The target is a bacterial BIG2 domain-containing protein, or possibly one domain of it: MRRIRLTALLLLVACDNPMTIPVAMSISISPAELSFTAIGQTASVIATVKDQNGAPMAAMIEWMTTDESVASISSEGPVSSITVTSAGTGTATIVASSHPVAVSAAVTVVQDSGATTTLPSADRG

The starting design is a 63-residue minibinder: DEEIFRYLINYIKKEGLKKRRYVIKKDGITYLFKIDKNNYLYLPAATKDGEIIKQGERKKFLQ

Backbone model:
Amino acid sequence: MRRIRLTALLLLVACDNPMTIPVAMSISISPAELSFTAIGQTASVIATVKDQNGAPMAAMIEWMTTDESVASISSEGPVSSITVTSAGTGTATIVASSHPVAVSAAVTVVQDSGATTTLPSADRG
Amino acid sequence: DEEIFRYLINYIKKEGLKKRRYVIKKDGITYLFKIDKNNYLYLPAATKDGEIIKQGERKKFLQ
Repeated sequence: MRRIRLTALLLLVACDNPMTIPVAMSISISPAELSFTAIGQTASVIATVKDQNGAPMAAMIEWMTTDESVASISSEGPVSSITVTSAGTGTATIVASSHPVAVSAAVTVVQDSGATTTLPSADRG
Repeated sequence: DEEIFRYLINYIKKEGLKKRRYVIKKDGITYLFKIDKNNYLYLPAATKDGEIIKQGERKKFLQ
């Protein structure tokens, strides 16, 4: 069970919204950090557009990666959820946008338990 | 500054439109561009060290 940032953690206390028309004021992303320990791992990422009261609203969300050789995405949108795949070691940033707002998630890929088929050497090059 | 948009537009005119997305890295900044089916060029975001420093810019690409 994964306990990630619950951005809607306290929504239950906001019981009465004033009569307003929802306007896209921000976009959030969950999780905002992805740490992969091997190539070929996957994780789901969800983006939510929020109105002026901090409430979720419907919006079309588009996705890009800054480095597809490190972190690839299953779809460019318009979808609210994608799958991120570790494609290579390094760092990349996943950007979710619903014009004019955007938010990012940091991706780090290492080969931590990558297993070596040989004895650890001083020089792995 | 519109220098990065002009750079990409000139690149596309020279090489042809091969992609709907472009990622350009210049001076430590990563620029994310999208081109829609109506040939609008927009920048959803530019990032530096994983931080969004610019977002939501659009230009026509009808030239």

The site is mostly β-strand, with neighboring loops. Target M64, T66 and V95 offer a largely nonpolar surface, met by binder V23, T30, L32 and A45. The acidic target residues E62 and E76 pair with binder K34 and R21, while binder I52 and Q55 lie along target V101 to S104.

All structures and outcomes here come from computational predictions of the interface, not from measurements. Each mutant is built on and compared with the parent, the best design so far.

## Mutant 1: E2D/T30S/T47I

Binder E2 has no steady target contact, T30 rests on target T66, and T47 only grazes T66, T93 and V95. Does E2D/T30S/T47I improve predicted binding? Yes, and this becomes the parent.

I47 packs against the target residues that threonine only grazed, S30 stays on T66, and binder K25 gains a hydrogen bond to the T66 backbone. The larger nonpolar side chain at 47 plausibly helps, though the edits aren't tested separately.

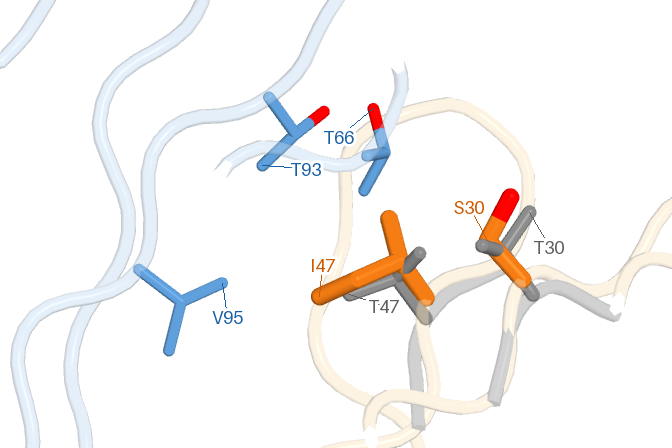
T47I and T30S beside target T66, T93 and V95, with old side chains gray, new ones orange and target residues blue. The close-ups each come from a single predicted structure, whose polar contacts are dashed; a bond that most other predictions lack is treated as absent in the text.

## Mutant 2: F33K/Q55K

Binder F33 brushes target M64, and Q55 sits against A102. Does F33K/Q55K make the modelled binder stickier? No, much less sticky.

The prediction finds no reliable placement for this mutant, so there are no new contacts to read. Losing an aromatic side chain might disturb the binder's fold, or the added charges might be unwelcome.

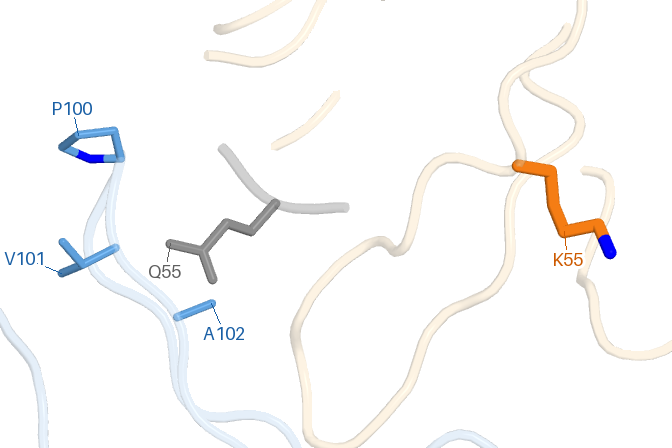
Q55K, overlaid on the parent's pose, near target P100, V101 and A102.

## Mutant 3: V23S/K25N

Binder V23 packs against target T66, while K25 hydrogen-bonds to the T66 backbone and forms a salt bridge with D67. Is V23S/K25N predicted to give a better or a worse binder? A much worse one.

S23 makes its own hydrogen bond to the T66 backbone, but N25 has no steady contact, and binder K34 comes away from target E62. A new hydrogen bond apparently cannot repay the lost packing and charge pairing.

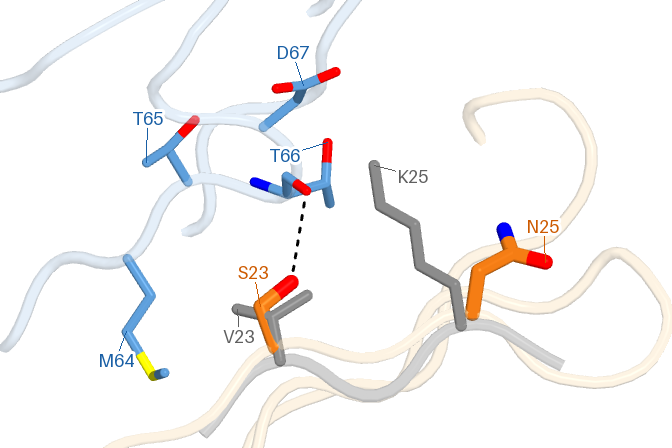
V23S and K25N beside target M64, T65, T66 and D67.

## Mutant 4: V23L

Here the edit at binder V23, against target T66, stands alone. Does V23L improve predicted binding? No, it makes it worse.

Leucine still packs on T66, so the contacts don't explain the drop. Valine's compact, β-branched shape may suit this strand better.

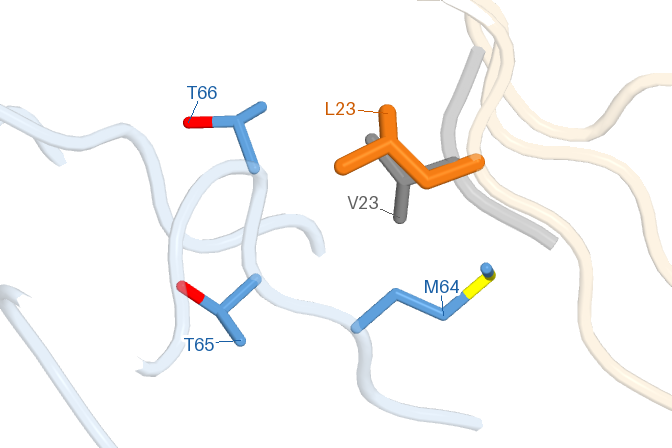
V23L beside target M64, T65 and T66.

## Mutant 5: V23S/L32T/G50R

Binder V23 touches target T66, L32 lies across M64, T66 and V95, and G50 skims T93 and S104 from a loop. Is V23S/L32T/G50R expected to be stickier? No, far less sticky.

The model cannot dock this mutant with confidence. Swapping nonpolar side chains for small polar ones probably weakens the central packing, and the loop may also need glycine's flexibility.

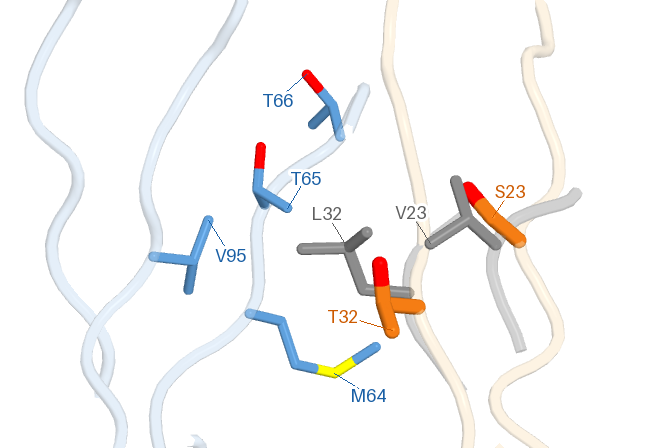
V23S and L32T, overlaid on the parent's pose, near target M64, T65, T66 and V95.

## Mutant 6: S30L

Binder S30 rests on target T66. Does S30L make a better or a worse binder in the prediction? A worse one.

L30 still touches T66, but binder I47 no longer does, and K25 loses its links to the T66 backbone and D67. Binder Q55 gains a hydrogen bond to the target's A102 backbone without making up the difference. Leucine seems to crowd its neighbors off the target.

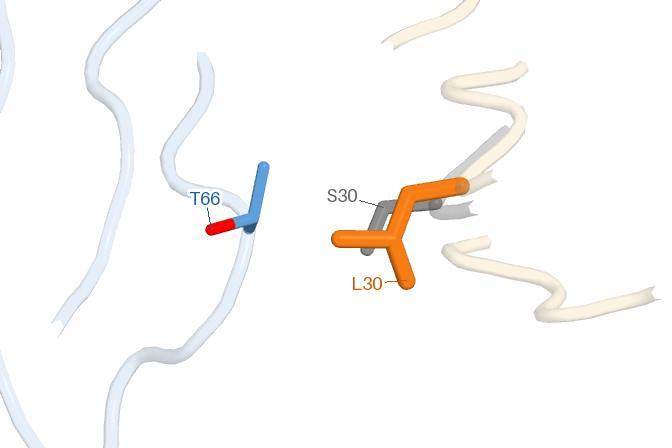
S30L beside target T66.

## Mutant 7: F33L/K34R

Binder F33 has only a glancing contact with target M64, and K34 packs against E62. Does F33L/K34R improve computed binding? Yes, and it takes over as the parent.

L33 and R34 touch M64 and E62 only lightly. Binder Q55 gains a hydrogen bond to the target's P100 backbone, while K25 loses its bond to the T66 backbone. These shifts don't clearly explain the gain, and neither edit can claim it alone.

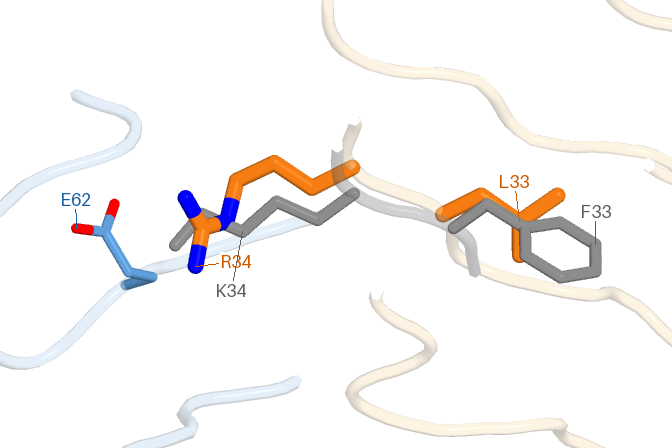
K34R and F33L with target E62.

## Mutant 8: L62P

Binder L62 sits in a loop at the end of the chain, with no steady target contact. Does L62P make the modelled binder stickier? Yes, stickier, so the edit is carried forward.

Proline makes no steady contact either. It might help by restricting the binder's tail, but the interface offers no explanation.

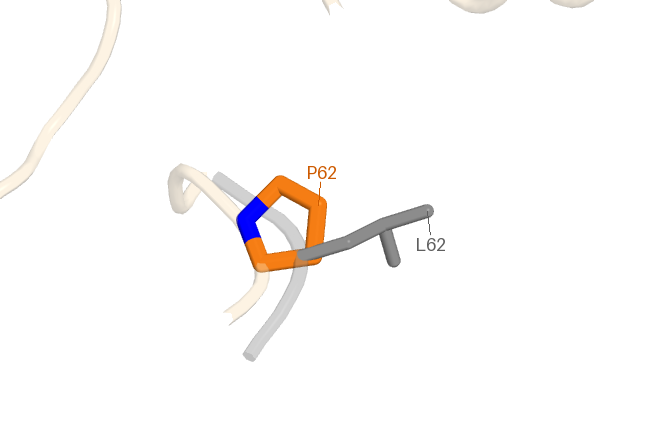
L62P on the binder, with no target residue close enough to draw.

## Mutant 9: I47S

Binder I47 packs against target T66, T93 and V95. Is I47S predicted to be a better or a worse binder? A far worse one.

Serine only grazes T66 and T93 and misses V95. Binder Q55 loses its bond to target P100, while R34 gains a salt bridge with target E62 and G50 a backbone hydrogen bond with S104. This lone edit suggests that nonpolar bulk at 47 is worth more than those polar gains.

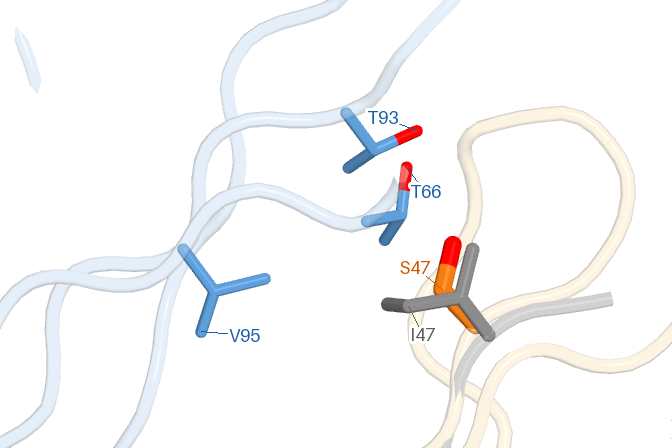
I47S beside target T66, T93 and V95.

## Mutant 10: R21V/P44T

Binder R21 forms salt bridges with target E62 and E76, and P44 brushes S97 and A102. Does R21V/P44T improve predicted binding? No, it makes it much worse.

Both new residues settle against target M64, and binder R34 pairs with E62, but the bridge to E76 is gone. Losing the charge between these glutamates is a likely cost, though replacing the loop proline may also matter.

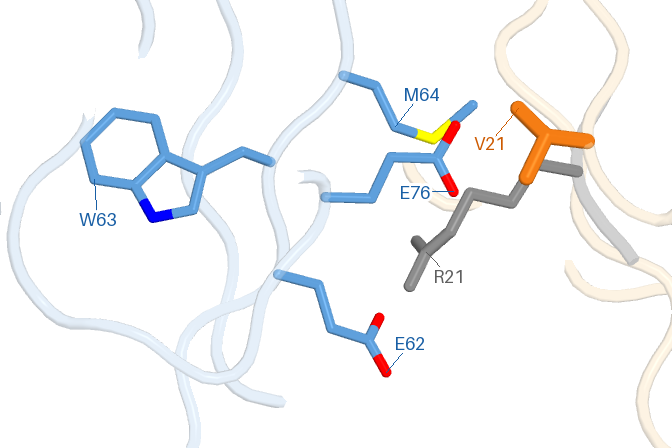
R21V beside target E62, W63, M64 and E76.

## Mutant 11: R58K

Binder R58 lightly touches target H99. Is R58K expected to make the binder stickier? No, about equally sticky, and the parent stays.

Lysine keeps both the positive charge and the faint contact, so this peripheral position probably notices little difference.

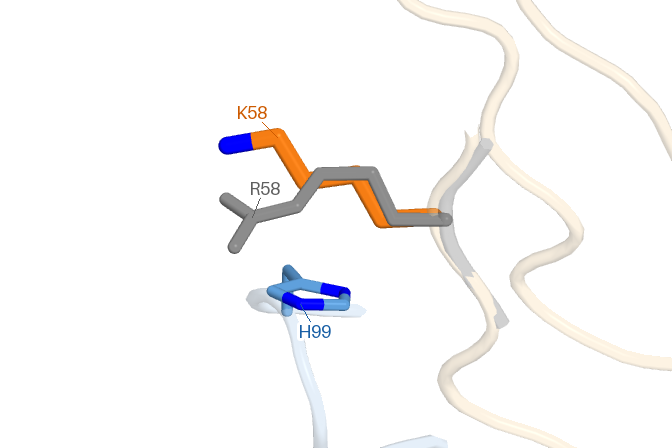
R58K beside target H99.

## Mutant 12: P44I/Q55E/E57A

Binder P44 skims target S97 and A102, Q55 hydrogen-bonds to the P100 backbone and rests on A102, and E57 grazes H99. Does the model make P44I/Q55E/E57A a better or a worse binder? A worse one.

I44 packs against target E62 and M64, A57 still grazes H99, and binder R34 bridges to E62. E55 lies on target V101 and A102, bonding to the A102 backbone instead of P100. Glutamate cannot donate a hydrogen bond as glutamine's amide does, which may contribute, as may the lost proline.

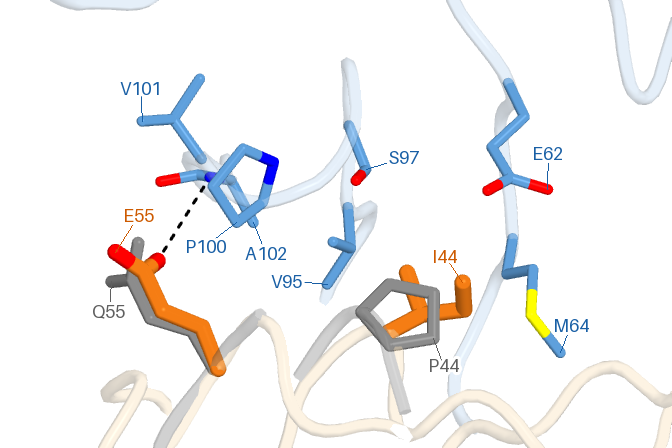
Q55E and P44I near target E62, M64, P100, V101 and A102.

## Mutant 13: R21N/L33N/I47V

Binder R21 pairs with target E62 and E76, L33 brushes M64, and I47 covers T66, T93 and V95. Does R21N/L33N/I47V improve computed binding? No, it makes it far worse.

N21 touches target M64 and hydrogen-bonds to E76, but being neutral it forms no salt bridges. N33 still brushes M64, and V47 falls short of V95. Lost charge and lost packing may both count.

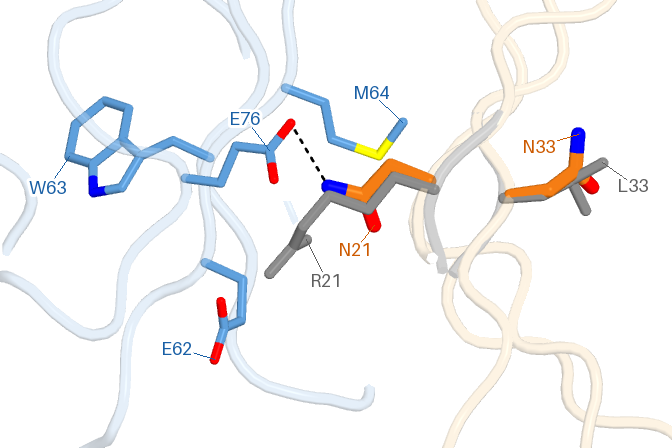
R21N and L33N near target E62, W63, M64 and E76.

## Mutant 14: Y22M/I47V

Binder Y22 just reaches target M64, and I47 sits on T66, T93 and V95. Is Y22M/I47V predicted to be stickier? No, much less sticky.

M22 keeps the light contact, while V47 again misses target V95. Binder Y42 gains a hydrogen bond to the target's H99 backbone, and Q55 loses its bond to P100. The shorter reach at 47 fits the I47S result, although Y22M could share the blame.

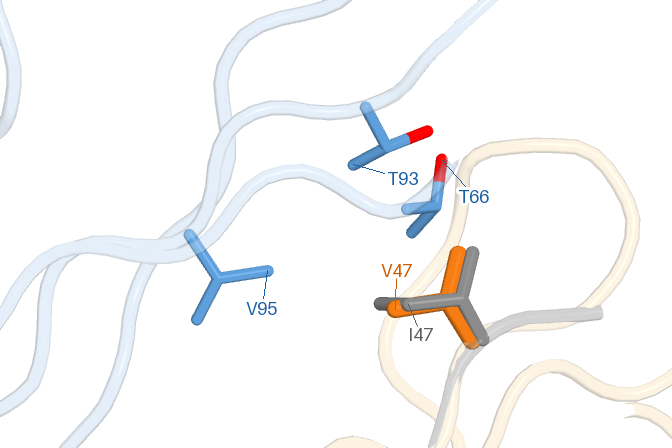
I47V beside target T66, T93 and V95.

## Mutant 15: V23T/P44I/Q55M

Binder V23 rests on target T66, P44 skims S97 and A102, and Q55 bonds to the P100 backbone while touching A102. Should we expect a better or a worse binder from V23T/P44I/Q55M? A worse one.

T23 stays on target T66, I44 meets E62 and M64, and binder R34 bridges to E62. M55 packs against target V101 and A102 without the hydrogen bond. That loss may matter, but so may the missing proline or the more polar residue at 23.

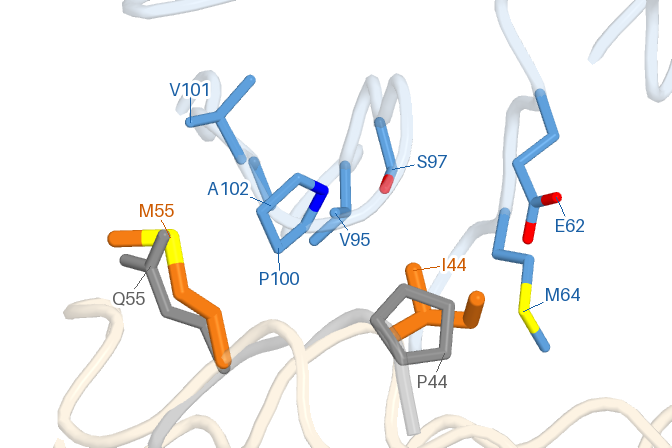
Q55M and P44I near target E62, M64, P100, V101 and A102.

## Mutant 16: L32F/A45M

Binder L32 lies across target M64, T66 and V95, and A45 also touches V95. Does L32F/A45M improve predicted binding? No, it makes it much worse.

No trustworthy arrangement of the complex emerges. Both edits add bulk over target V95, so overpacking is a reasonable guess.

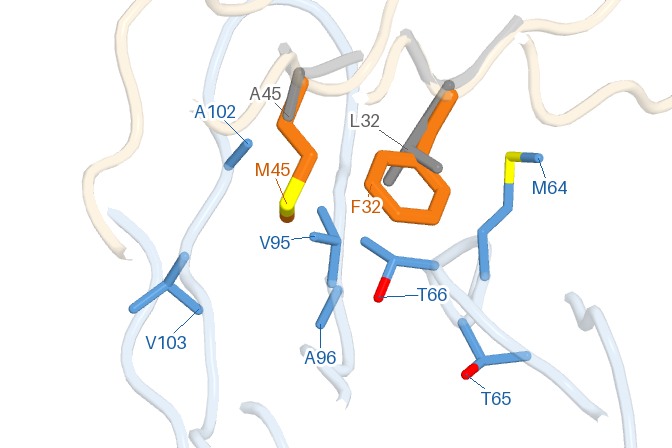
L32F and A45M, overlaid on the parent's pose, near target M64, T66, V95 and A102.

## What the predictions favor

The best design is mutant 8, which carries E2D/T30S/F33L/K34R/T47I/L62P. Its interface is modelled with confidence, and it is predicted to bind far better than the start.

Its sequence is: DDEIFRYLINYIKKEGLKKRRYVIKKDGISYLLRIDKNNYLYLPAAIKDGEIIKQGERKKFPQ

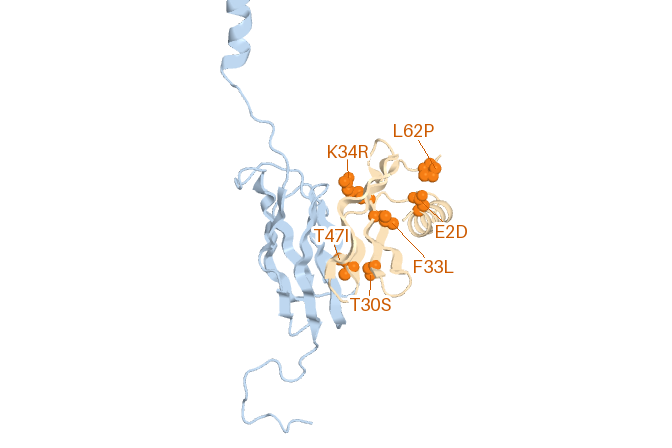
The whole final complex, with the target pale blue, the binder pale orange and side chains that differ from the start as orange spheres.

The predictions favor closely fitted nonpolar side chains over target M64, T66, T93 and V95. Single edits support isoleucine at binder position 47, valine at 23 and a small residue at 30. L32 and A45 complete the patch, though they change only alongside other edits.

Around that patch, the favored design offers positive charge to the target's acids: binder R21 to E62 and E76, K25 to D67, and R34 beside E62. Along the target's other strand, binder I52 covers A102 to S104, Q55 hydrogen-bonds to the P100 backbone, and Y42 rests on H99. Prolines at binder positions 44 and 62 look worth keeping, for less certain reasons.

The things to avoid are shortening I47, adding bulk at binder positions 23, 30, 32 or 45, and removing the charges at 21 and 25. In these predictions, an extra hydrogen bond or salt bridge elsewhere does not make up for a poorer fit at the center.